Questions on a nanobody and the Trp29 face of its target

The target is a RanBP2-type domain-containing protein from Halobacteriales, and the binder is a nanobody, a single antibody domain that reaches its target mainly through three loops, CDR1 to CDR3. Structures and outcomes alike are computed here, and no experiment has tested any of them. Residues are numbered sequentially along each chain, not by an antibody scheme.

Target sequence: MSVRLTTDGSSPADARRVVIDADDPTARWRWRCPNRHCDWEPTNNHVWCATCASLHGVDPEYWELVDTKTGERVPWGSIELR

Starting nanobody: QVQLVETGGGLVQAGGSLRLSCAASGSNFIIKDVGWFRQAPGKEREFVATIRWSDGSAYYADSVKGRFTISRDNGKNMVYLQMHSLKPEDTAIYYCAALVTFRDSGGTLREYWGQGTQVTVSS

Co-folded model of the target and the binder:
Amino acid sequence: MSVRLTTDGSSPADARRVVIDADDPTARWRWRCPNRHCDWEPTNNHVWCATCASLHGVDPEYWELVDTKTGERVPWGSIELR
Amino acid sequence: QVQLVETGGGLVQAGGSLRLSCAASGSNFIIKDVGWFRQAPGKEREFVATIRWSDGSAYYADSVKGRFTISRDNGKNMVYLQMHSLKPEDTAIYYCAALVTFRDSGGTLREYWGQGTQVTVSS
């Protein structure tokens, strides 16, 4: 999987888009919801996690994904799914 | 509901080989991807290998490339991890995980994990 990130929100104004390639077989194991589940999906302009939705008292809607390779949280608005 | 069961773990001497199996069972599910992960005591769980069900393409962590091979049997919902040239640092609980869809759920992806099988490599 190829991901290019400019850092957290403190980087210069040229923050770059992160690309998640659906054809990369590692993508779903690397990118996770904030509770570290892989069964998230895009919905409208944010992310929904099926495992979180099945858990009592857990809000399943998120505006970011976790990159488990770096430990960074990446805003959904910065992510392009291909 | 899907259940994953790992088998094939055990005690082996360094340089030896083991073959792990992961059997997926349940109703009305279609496997999309399967991965092997491992967790040594005091360490975080780490990725080992994954296989895409549609075309059998595989990807490996650098630490196991050339020593481990992941494969699948389409007709039996089975995934294998063939491990060669085992080292003491391969000692861990090995987990299989699957991403599946159910026909009656509109294609929503769901993740399932097995309970793990212990692999111990003695020097």

In its modelled pose, the starting nanobody gathers around the target's Trp29. Asp33 in CDR1, the framework residue Phe37, Thr50 in CDR2, and Ala97 and Leu99 in CDR3 all lie against that ring, and Thr50 also hydrogen-bonds to it. CDR2 continues along the target's Asp23, Pro25 and Thr26 through Arg52 and Tyr59. At the other end of the site, CDR3 places Leu109 on the target's Arg28, pairs Arg110 with Asp39, and sets Glu111 against His37, Cys38 and Asp39. In each round an edit is made on the parent, the best design so far, and replaces it only if it is predicted to bind better.

Val34 of the binder sits in CDR1 and only grazes the target's Trp29. Gain, loss or no change from V34T?

A predicted loss, so the parent stays. Thr34 grazes Trp29 just as Val34 did, and elsewhere Glu111 even picks up a salt bridge with the target's Arg32. The contacts don't explain the result; the added polarity at a spot with little target contact may be unwelcome.

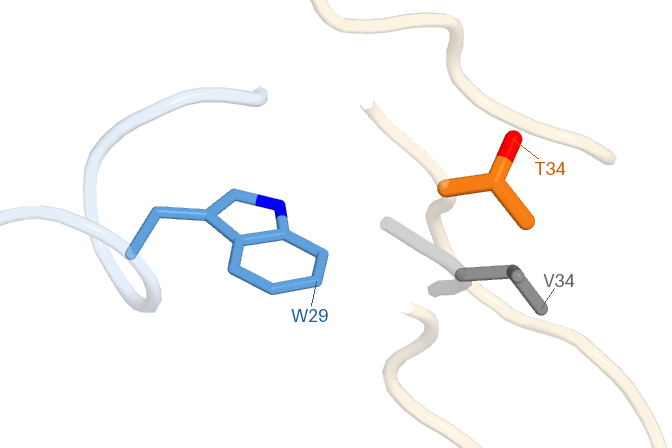
V34T in close-up, with the old side chain gray, the new one orange and the target's Trp29 blue. Here and below, any dashes link polar atoms that lie close in one sampled model; a bond that most other predictions lack is treated as absent in the text.

Arg52, in CDR2, lies on the target's Asp23 and Pro25, and its side chain hydrogen-bonds to the backbone of Asp23. Is this binder improved by R52D?

It appears not; binding is predicted to worsen, and Arg52 is kept. Asp52 holds no steady contact with the target, and the pose shifts, costing Arg110 its salt bridge with Asp39. A likely reason is charge: a negative side chain now faces a stretch of target that is itself acidic, at Asp23 and Asp24.

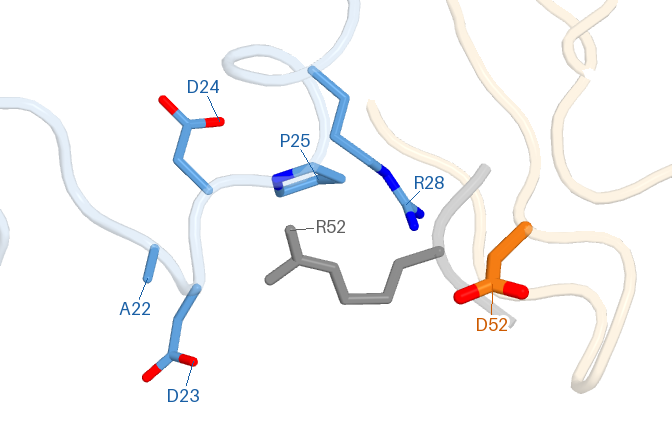
R52D in close-up, with the target's Ala22, Asp23, Asp24, Pro25 and Arg28.

Ala98, in CDR3, comes only lightly near the target's Trp29. I'd be very thankful if you could tell me whether the A98R variant loses or gains affinity relative to the parent.

It is predicted to lose affinity, and the parent is unchanged. The long, charged Arg98 finds no more of Trp29 than alanine did, while the neighbouring Arg110 loses its salt bridge with the target's Asp39. That lost pairing may be part of the cost.

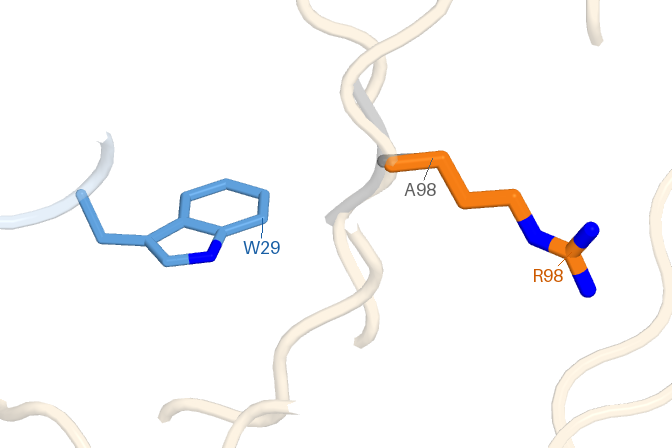
A98R in close-up, with the old binder laid onto the new pose and the target's Trp29 shown.

Leu109, further along CDR3, rests on the target's Arg28. What's the verdict on L109V?

Unfavourable, with weaker binding predicted; leucine stays. Val109 leaves Arg28 for Asp39, and its backbone hydrogen-bonds to the target's Thr51. The pose shifts with it, and Arg52 loses its hydrogen bond to the backbone of Asp23. Valine is the smaller side chain and may simply cover less here.

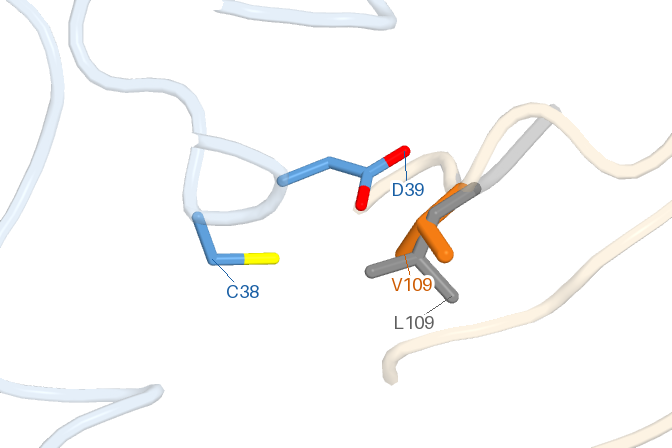
L109V in close-up, with the old binder laid onto the new pose and the target's Cys38 and Asp39 shown.

Glu111 of CDR3 lies against the target's His37, Cys38 and Asp39. Its side chain hydrogen-bonds to the backbone of Cys38 and its own backbone bonds to Asp39, although its negative charge sits close to that aspartate's. Weaker or stronger: the binder with E111G?

Much weaker, by prediction, so Glu111 remains. The model can no longer place the binder with confidence, so there are no new contacts to read. Glycine has no side chain with which to replace the bond to Cys38, which probably matters more than relief from the like charge.

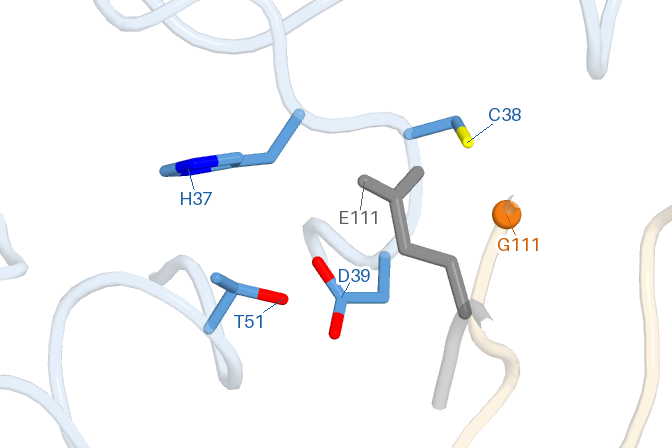
E111G in close-up, with the target's His37, Cys38, Asp39 and Thr51.

Ala97, also in CDR3, sits flat against the target's Trp29. Gain, loss or no change from A97D?

A large predicted loss, and the parent keeps its alanine. Again the modelled pose cannot be trusted, so no contacts can be listed for Asp97. Exchanging a small nonpolar side chain for a charged one beside an aromatic ring is a plausible cause.

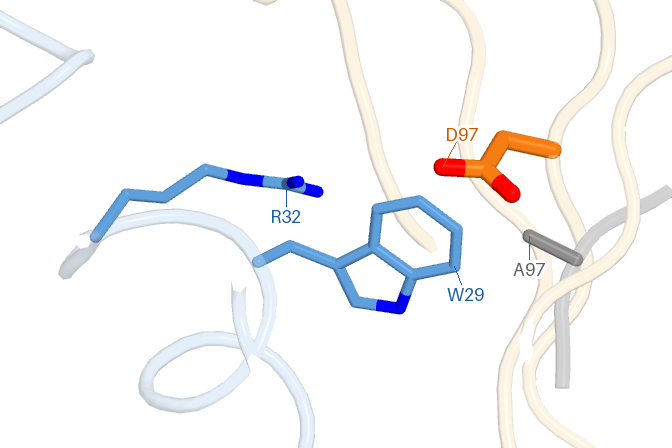
A97D in close-up, with the target's Trp29 and Arg32.

Thr108, in CDR3, makes only slight contact with the target's Glu41, Trp48 and Ala50. Is the binder improved by T108S?

It appears not; the prediction is weaker binding, and threonine is retained. Ser108 does gain a hydrogen bond to Glu41, and Glu111 a salt bridge with the target's Arg32, yet neither rescues the design. Serine lacks threonine's methyl group, and that lost nonpolar surface may count for more.

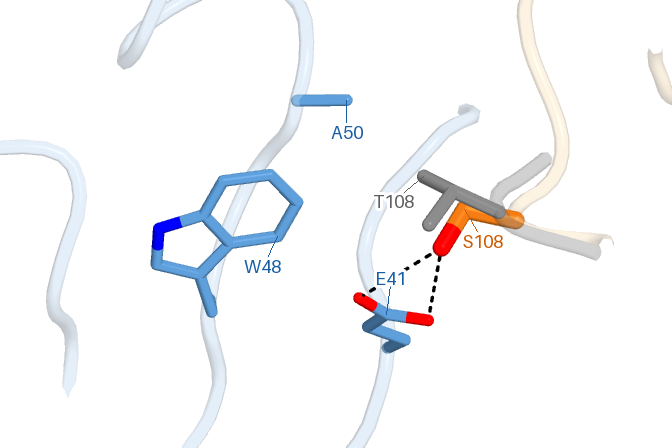
T108S in close-up, with the target's Glu41, Trp48 and Ala50.

The same Thr108, with the same slight contacts, can be changed in another direction. I'd be very thankful if you could tell me whether the T108I variant loses or gains affinity relative to the parent.

It is predicted to gain affinity, and Ile108 joins the parent. Its own contacts are as slight as before, and Leu109 even lets go of Arg28, so the contact list doesn't account for the gain. Taken with the serine result, it suggests that this position prefers a larger, less polar side chain.

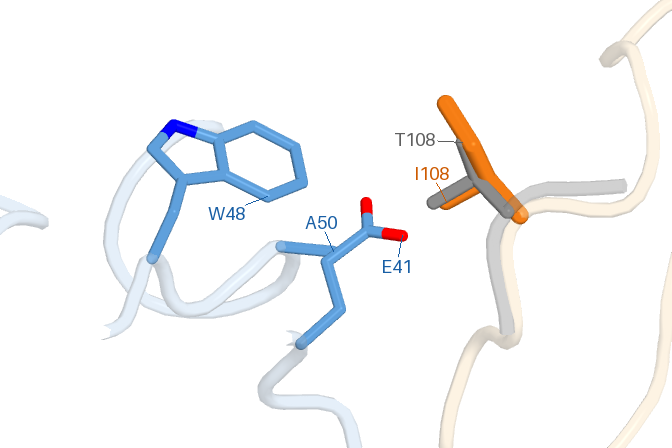
T108I in close-up, with the target's Glu41, Trp48 and Ala50.

Back at Ala98, still only skimming the target's Trp29, a nonpolar replacement is possible. What's the verdict on A98I?

Unfavourable: weaker binding is predicted, and Ala98 stays. Ile98 meets Trp29 no more closely than alanine did, and no other contact changes, so the contacts offer no explanation. Arginine and isoleucine share only their greater size, which hints that small is better here.

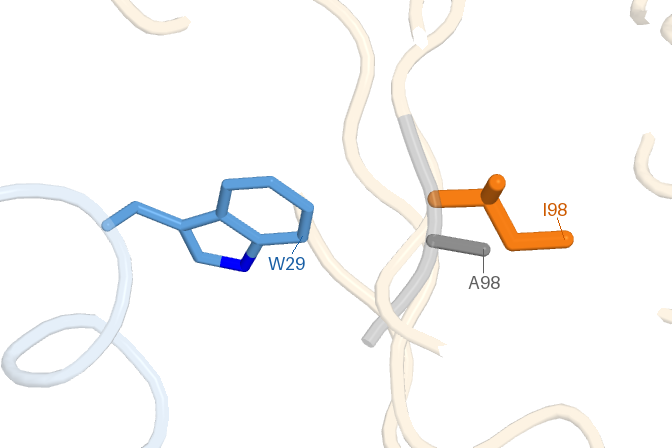
A98I in close-up, with the target's Trp29.

Asp33, in CDR1, lies against the target's Trp29 without a hydrogen bond to it. Weaker or stronger: the binder with D33V?

Stronger, the model predicts, and Val33 is carried forward. It keeps Trp29 and adds the target's Pro25, while Glu111 loosens its packing on Cys38. An uncharged side chain probably suits this proline and tryptophan surface better than a charged one.

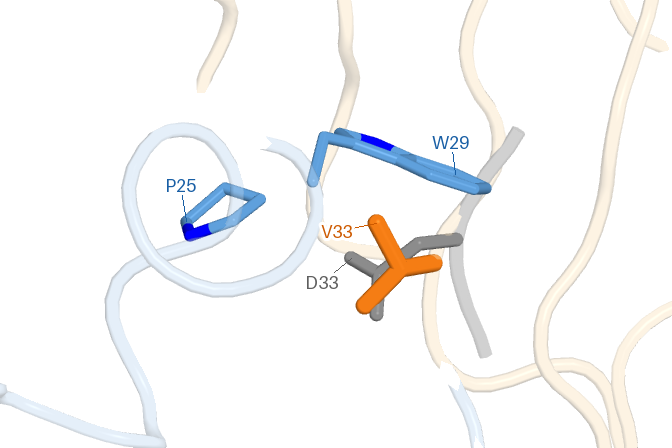
D33V in close-up, with the target's Pro25 and Trp29.

In the parent, Leu99 of CDR3 touches four target residues: Arg28, Trp29, Cys38 and Asp39. Gain, loss or no change from L99M?

A loss, and a large one by prediction; Leu99 is kept. Met99 still covers all but Asp39. Around it, Val33 leaves Pro25, and Glu111 trades its hydrogen bonds to Cys38 and Asp39 for Trp29 and a salt bridge with Arg32. These changes don't clearly explain so large a drop, though this position seems to tolerate little change in side-chain shape.

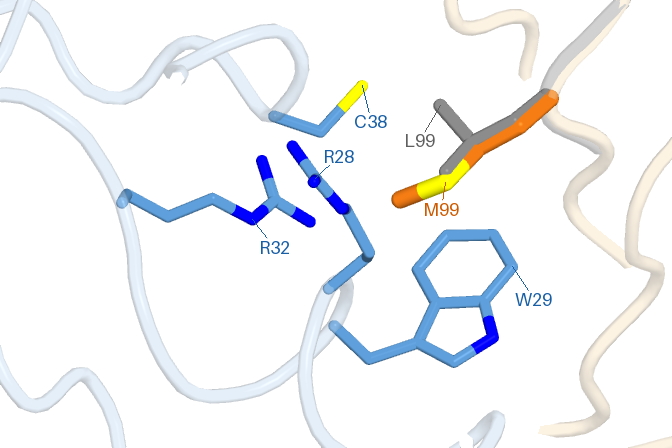
L99M in close-up, with the old binder laid onto the new pose and the target's Arg28, Trp29, Arg32 and Cys38 shown.

Arg52 still hydrogen-bonds to the backbone of the target's Asp23 and lies on Pro25. Is the binder improved by R52S?

It appears not; binding is predicted to worsen greatly, and the arginine stays. No reliable pose emerges for Ser52. Serine is short and uncharged, so it likely can't replace arginine's reach or its positive charge beside the target's acidic residues, a reading that fits the aspartate result too.

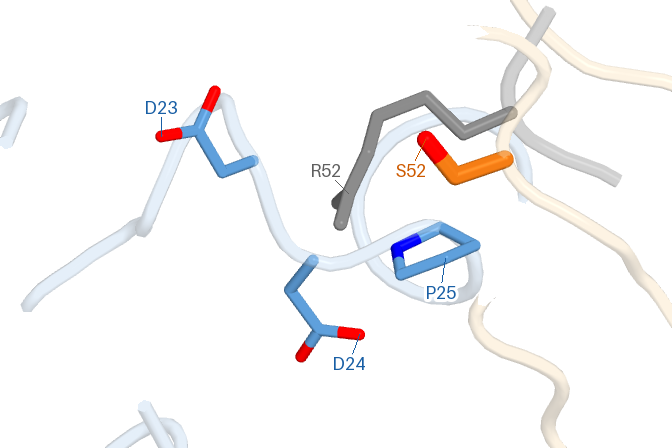
R52S in close-up, with the target's Asp23, Asp24 and Pro25.

Glu111 now lies on the target's Asp39 and keeps its two hydrogen bonds, from its side chain to the Cys38 backbone and from its backbone to Asp39. I'd be very thankful if you could tell me whether the E111S variant loses or gains affinity relative to the parent.

It is predicted to lose a great deal of affinity, leaving the parent as it was. The model finds no dependable pose. Serine is polar but shorter and uncharged, so polarity alone doesn't seem enough; glutamate's length or charge is probably needed.

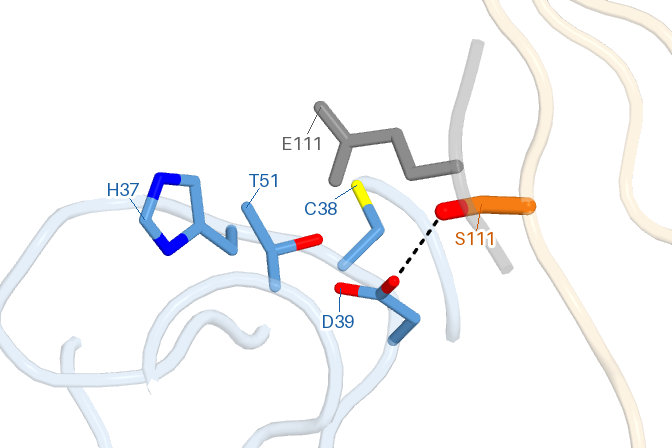
E111S in close-up, with the target's His37, Cys38, Asp39 and Thr51.

Arg110, beside it in CDR3, forms a salt bridge with the target's Asp39. What's the verdict on R110W?

Strongly unfavourable, with much weaker binding predicted, so the arginine holds its place. Trp110 merely brushes the target's Thr51, and Glu111 gives up its bonds to Cys38 and Asp39, turning to Trp29 and Arg32. An uncharged ring cannot pair with Asp39, which probably contributes.

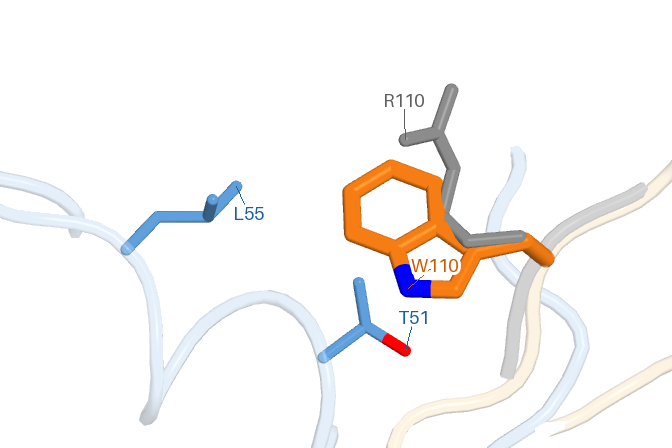
R110W in close-up, with the old binder laid onto the new pose and the target's Thr51 and Leu55 shown.

Val33 in CDR1 now covers the target's Pro25 and Trp29. Weaker or stronger: the binder with V33T?

Stronger, according to the prediction, and Thr33 enters the parent. It touches Pro25, Thr26 and Trp29 and hydrogen-bonds to Trp29. The pose shifts: Lys32 moves onto Pro25, and Arg52 exchanges its bond to the Asp23 backbone for a salt bridge with Asp24. Threonine is close to valine in size but can hydrogen-bond, which likely helps.

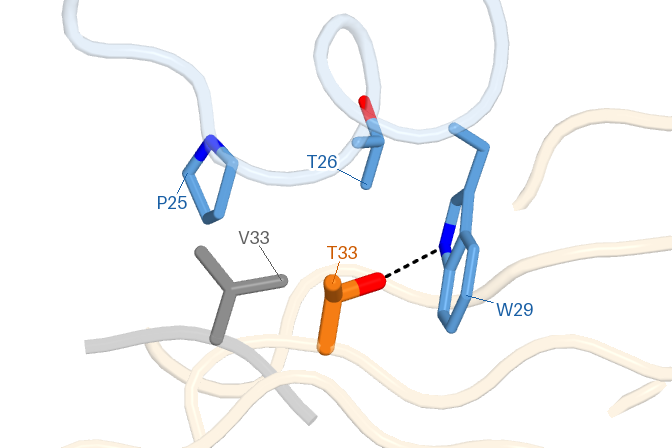
V33T in close-up, with the target's Pro25, Thr26 and Trp29.

Thr33 now has that hydrogen bond to the target's Trp29, along with packing on Pro25, Thr26 and Trp29. Gain, loss or no change from T33I?

A predicted loss, and Thr33 stays. Ile33 covers Pro25, Arg28 and Trp29 but has no hydrogen bond, and the pose shifts so that Arg52 returns from Asp24 to the Asp23 backbone. Nonpolar packing alone seems not to repay the lost polar contact.

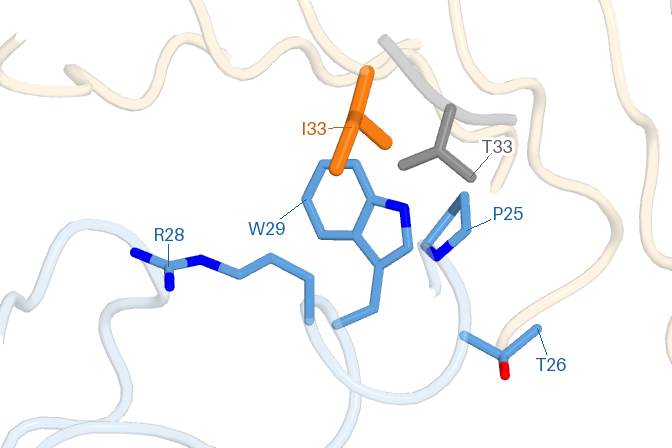
T33I in close-up, with the target's Pro25, Thr26, Arg28 and Trp29.

With Thr33 making those same contacts, a long, positively charged side chain can be put in its place. Is the binder improved by T33R?

It appears not; much weaker binding is predicted, and the parent stands. Arg33 keeps only Trp29, while Lys32 leaves Pro25 and Arg52 loses Asp24. Its size and charge both seem ill suited to this spot.

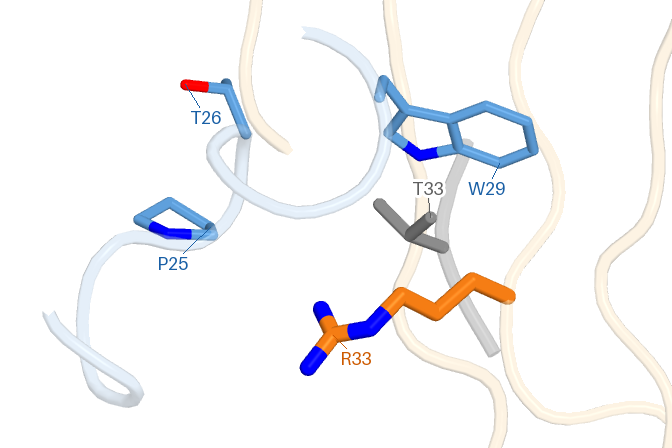
T33R in close-up, with the target's Pro25, Thr26 and Trp29.

The same Thr33, bonded to the target's Trp29, can also give way to a large aromatic ring. I'd be very thankful if you could tell me whether the T33W variant loses or gains affinity relative to the parent.

It is predicted to lose affinity heavily, so threonine remains. Trp33 lies on Pro25, Arg28 and Trp29, but the hydrogen bond is gone, the pose shifts, and Lys32 and Thr50 give up packing on Pro25 and Thr26. The ring is probably too bulky here, despite its aromatic neighbour.

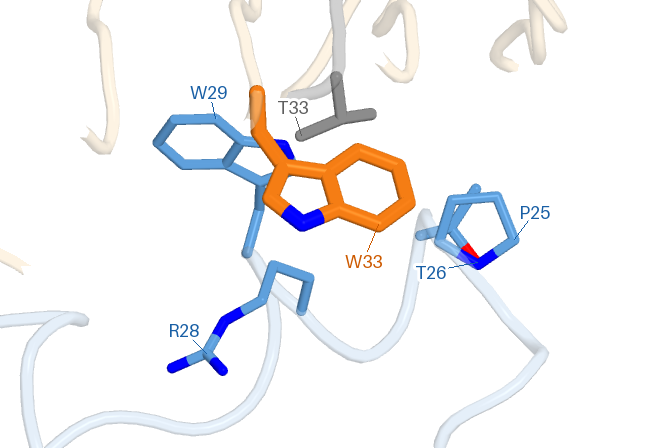
T33W in close-up, with the target's Pro25, Thr26, Arg28 and Trp29.

The best design overall is therefore the parent carrying D33T+T108I relative to the start, and it is predicted to bind far better than the starting nanobody.

Final nanobody: QVQLVETGGGLVQAGGSLRLSCAASGSNFIIKTVGWFRQAPGKEREFVATIRWSDGSAYYADSVKGRFTISRDNGKNMVYLQMHSLKPEDTAIYYCAALVTFRDSGGILREYWGQGTQVTVSS

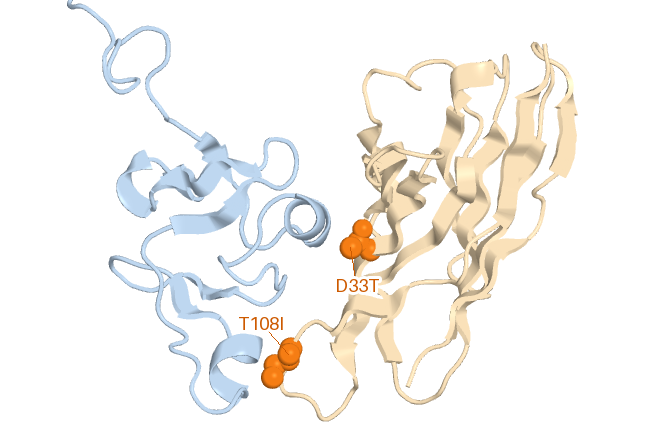
The whole final complex, with the target pale blue, the binder pale orange and the side chains that differ from the start as orange spheres.

What does this target want from a binder? The predictions favor a close fit around its Trp29. At position 33 they favor a small, uncharged side chain that can both pack and hydrogen-bond: threonine beats valine, which beats aspartate, while isoleucine, arginine and tryptophan all fall short of threonine. Ala97 is best left small and nonpolar, as far as one aspartate edit can show, and Leu99 is best left as leucine. Position 98 favors alanine over two larger residues, though the contacts don't say why.

Toward the target's Asp23 and Asp24, position 52 calls for a long, positive side chain; aspartate and serine both fail there. Near Arg32, Cys38 and Asp39, Glu111 should stay, since neither glycine nor serine replaces it. Its partners do vary: in the final model it pairs with Arg32. Arg110 also looks worth keeping, but its role is less certain, because its salt bridge with Asp39 is absent from the final contacts. Leu109 is preferred to valine, and position 108 favors isoleucine over threonine and serine, even where serine gains a hydrogen bond.

Avoid, then, a negative charge at 52 or 97, bulk at 33 or 98, and shortening 52 or 111. And don't judge an edit by a single new contact: several edits here gain a bond and are still predicted to bind worse.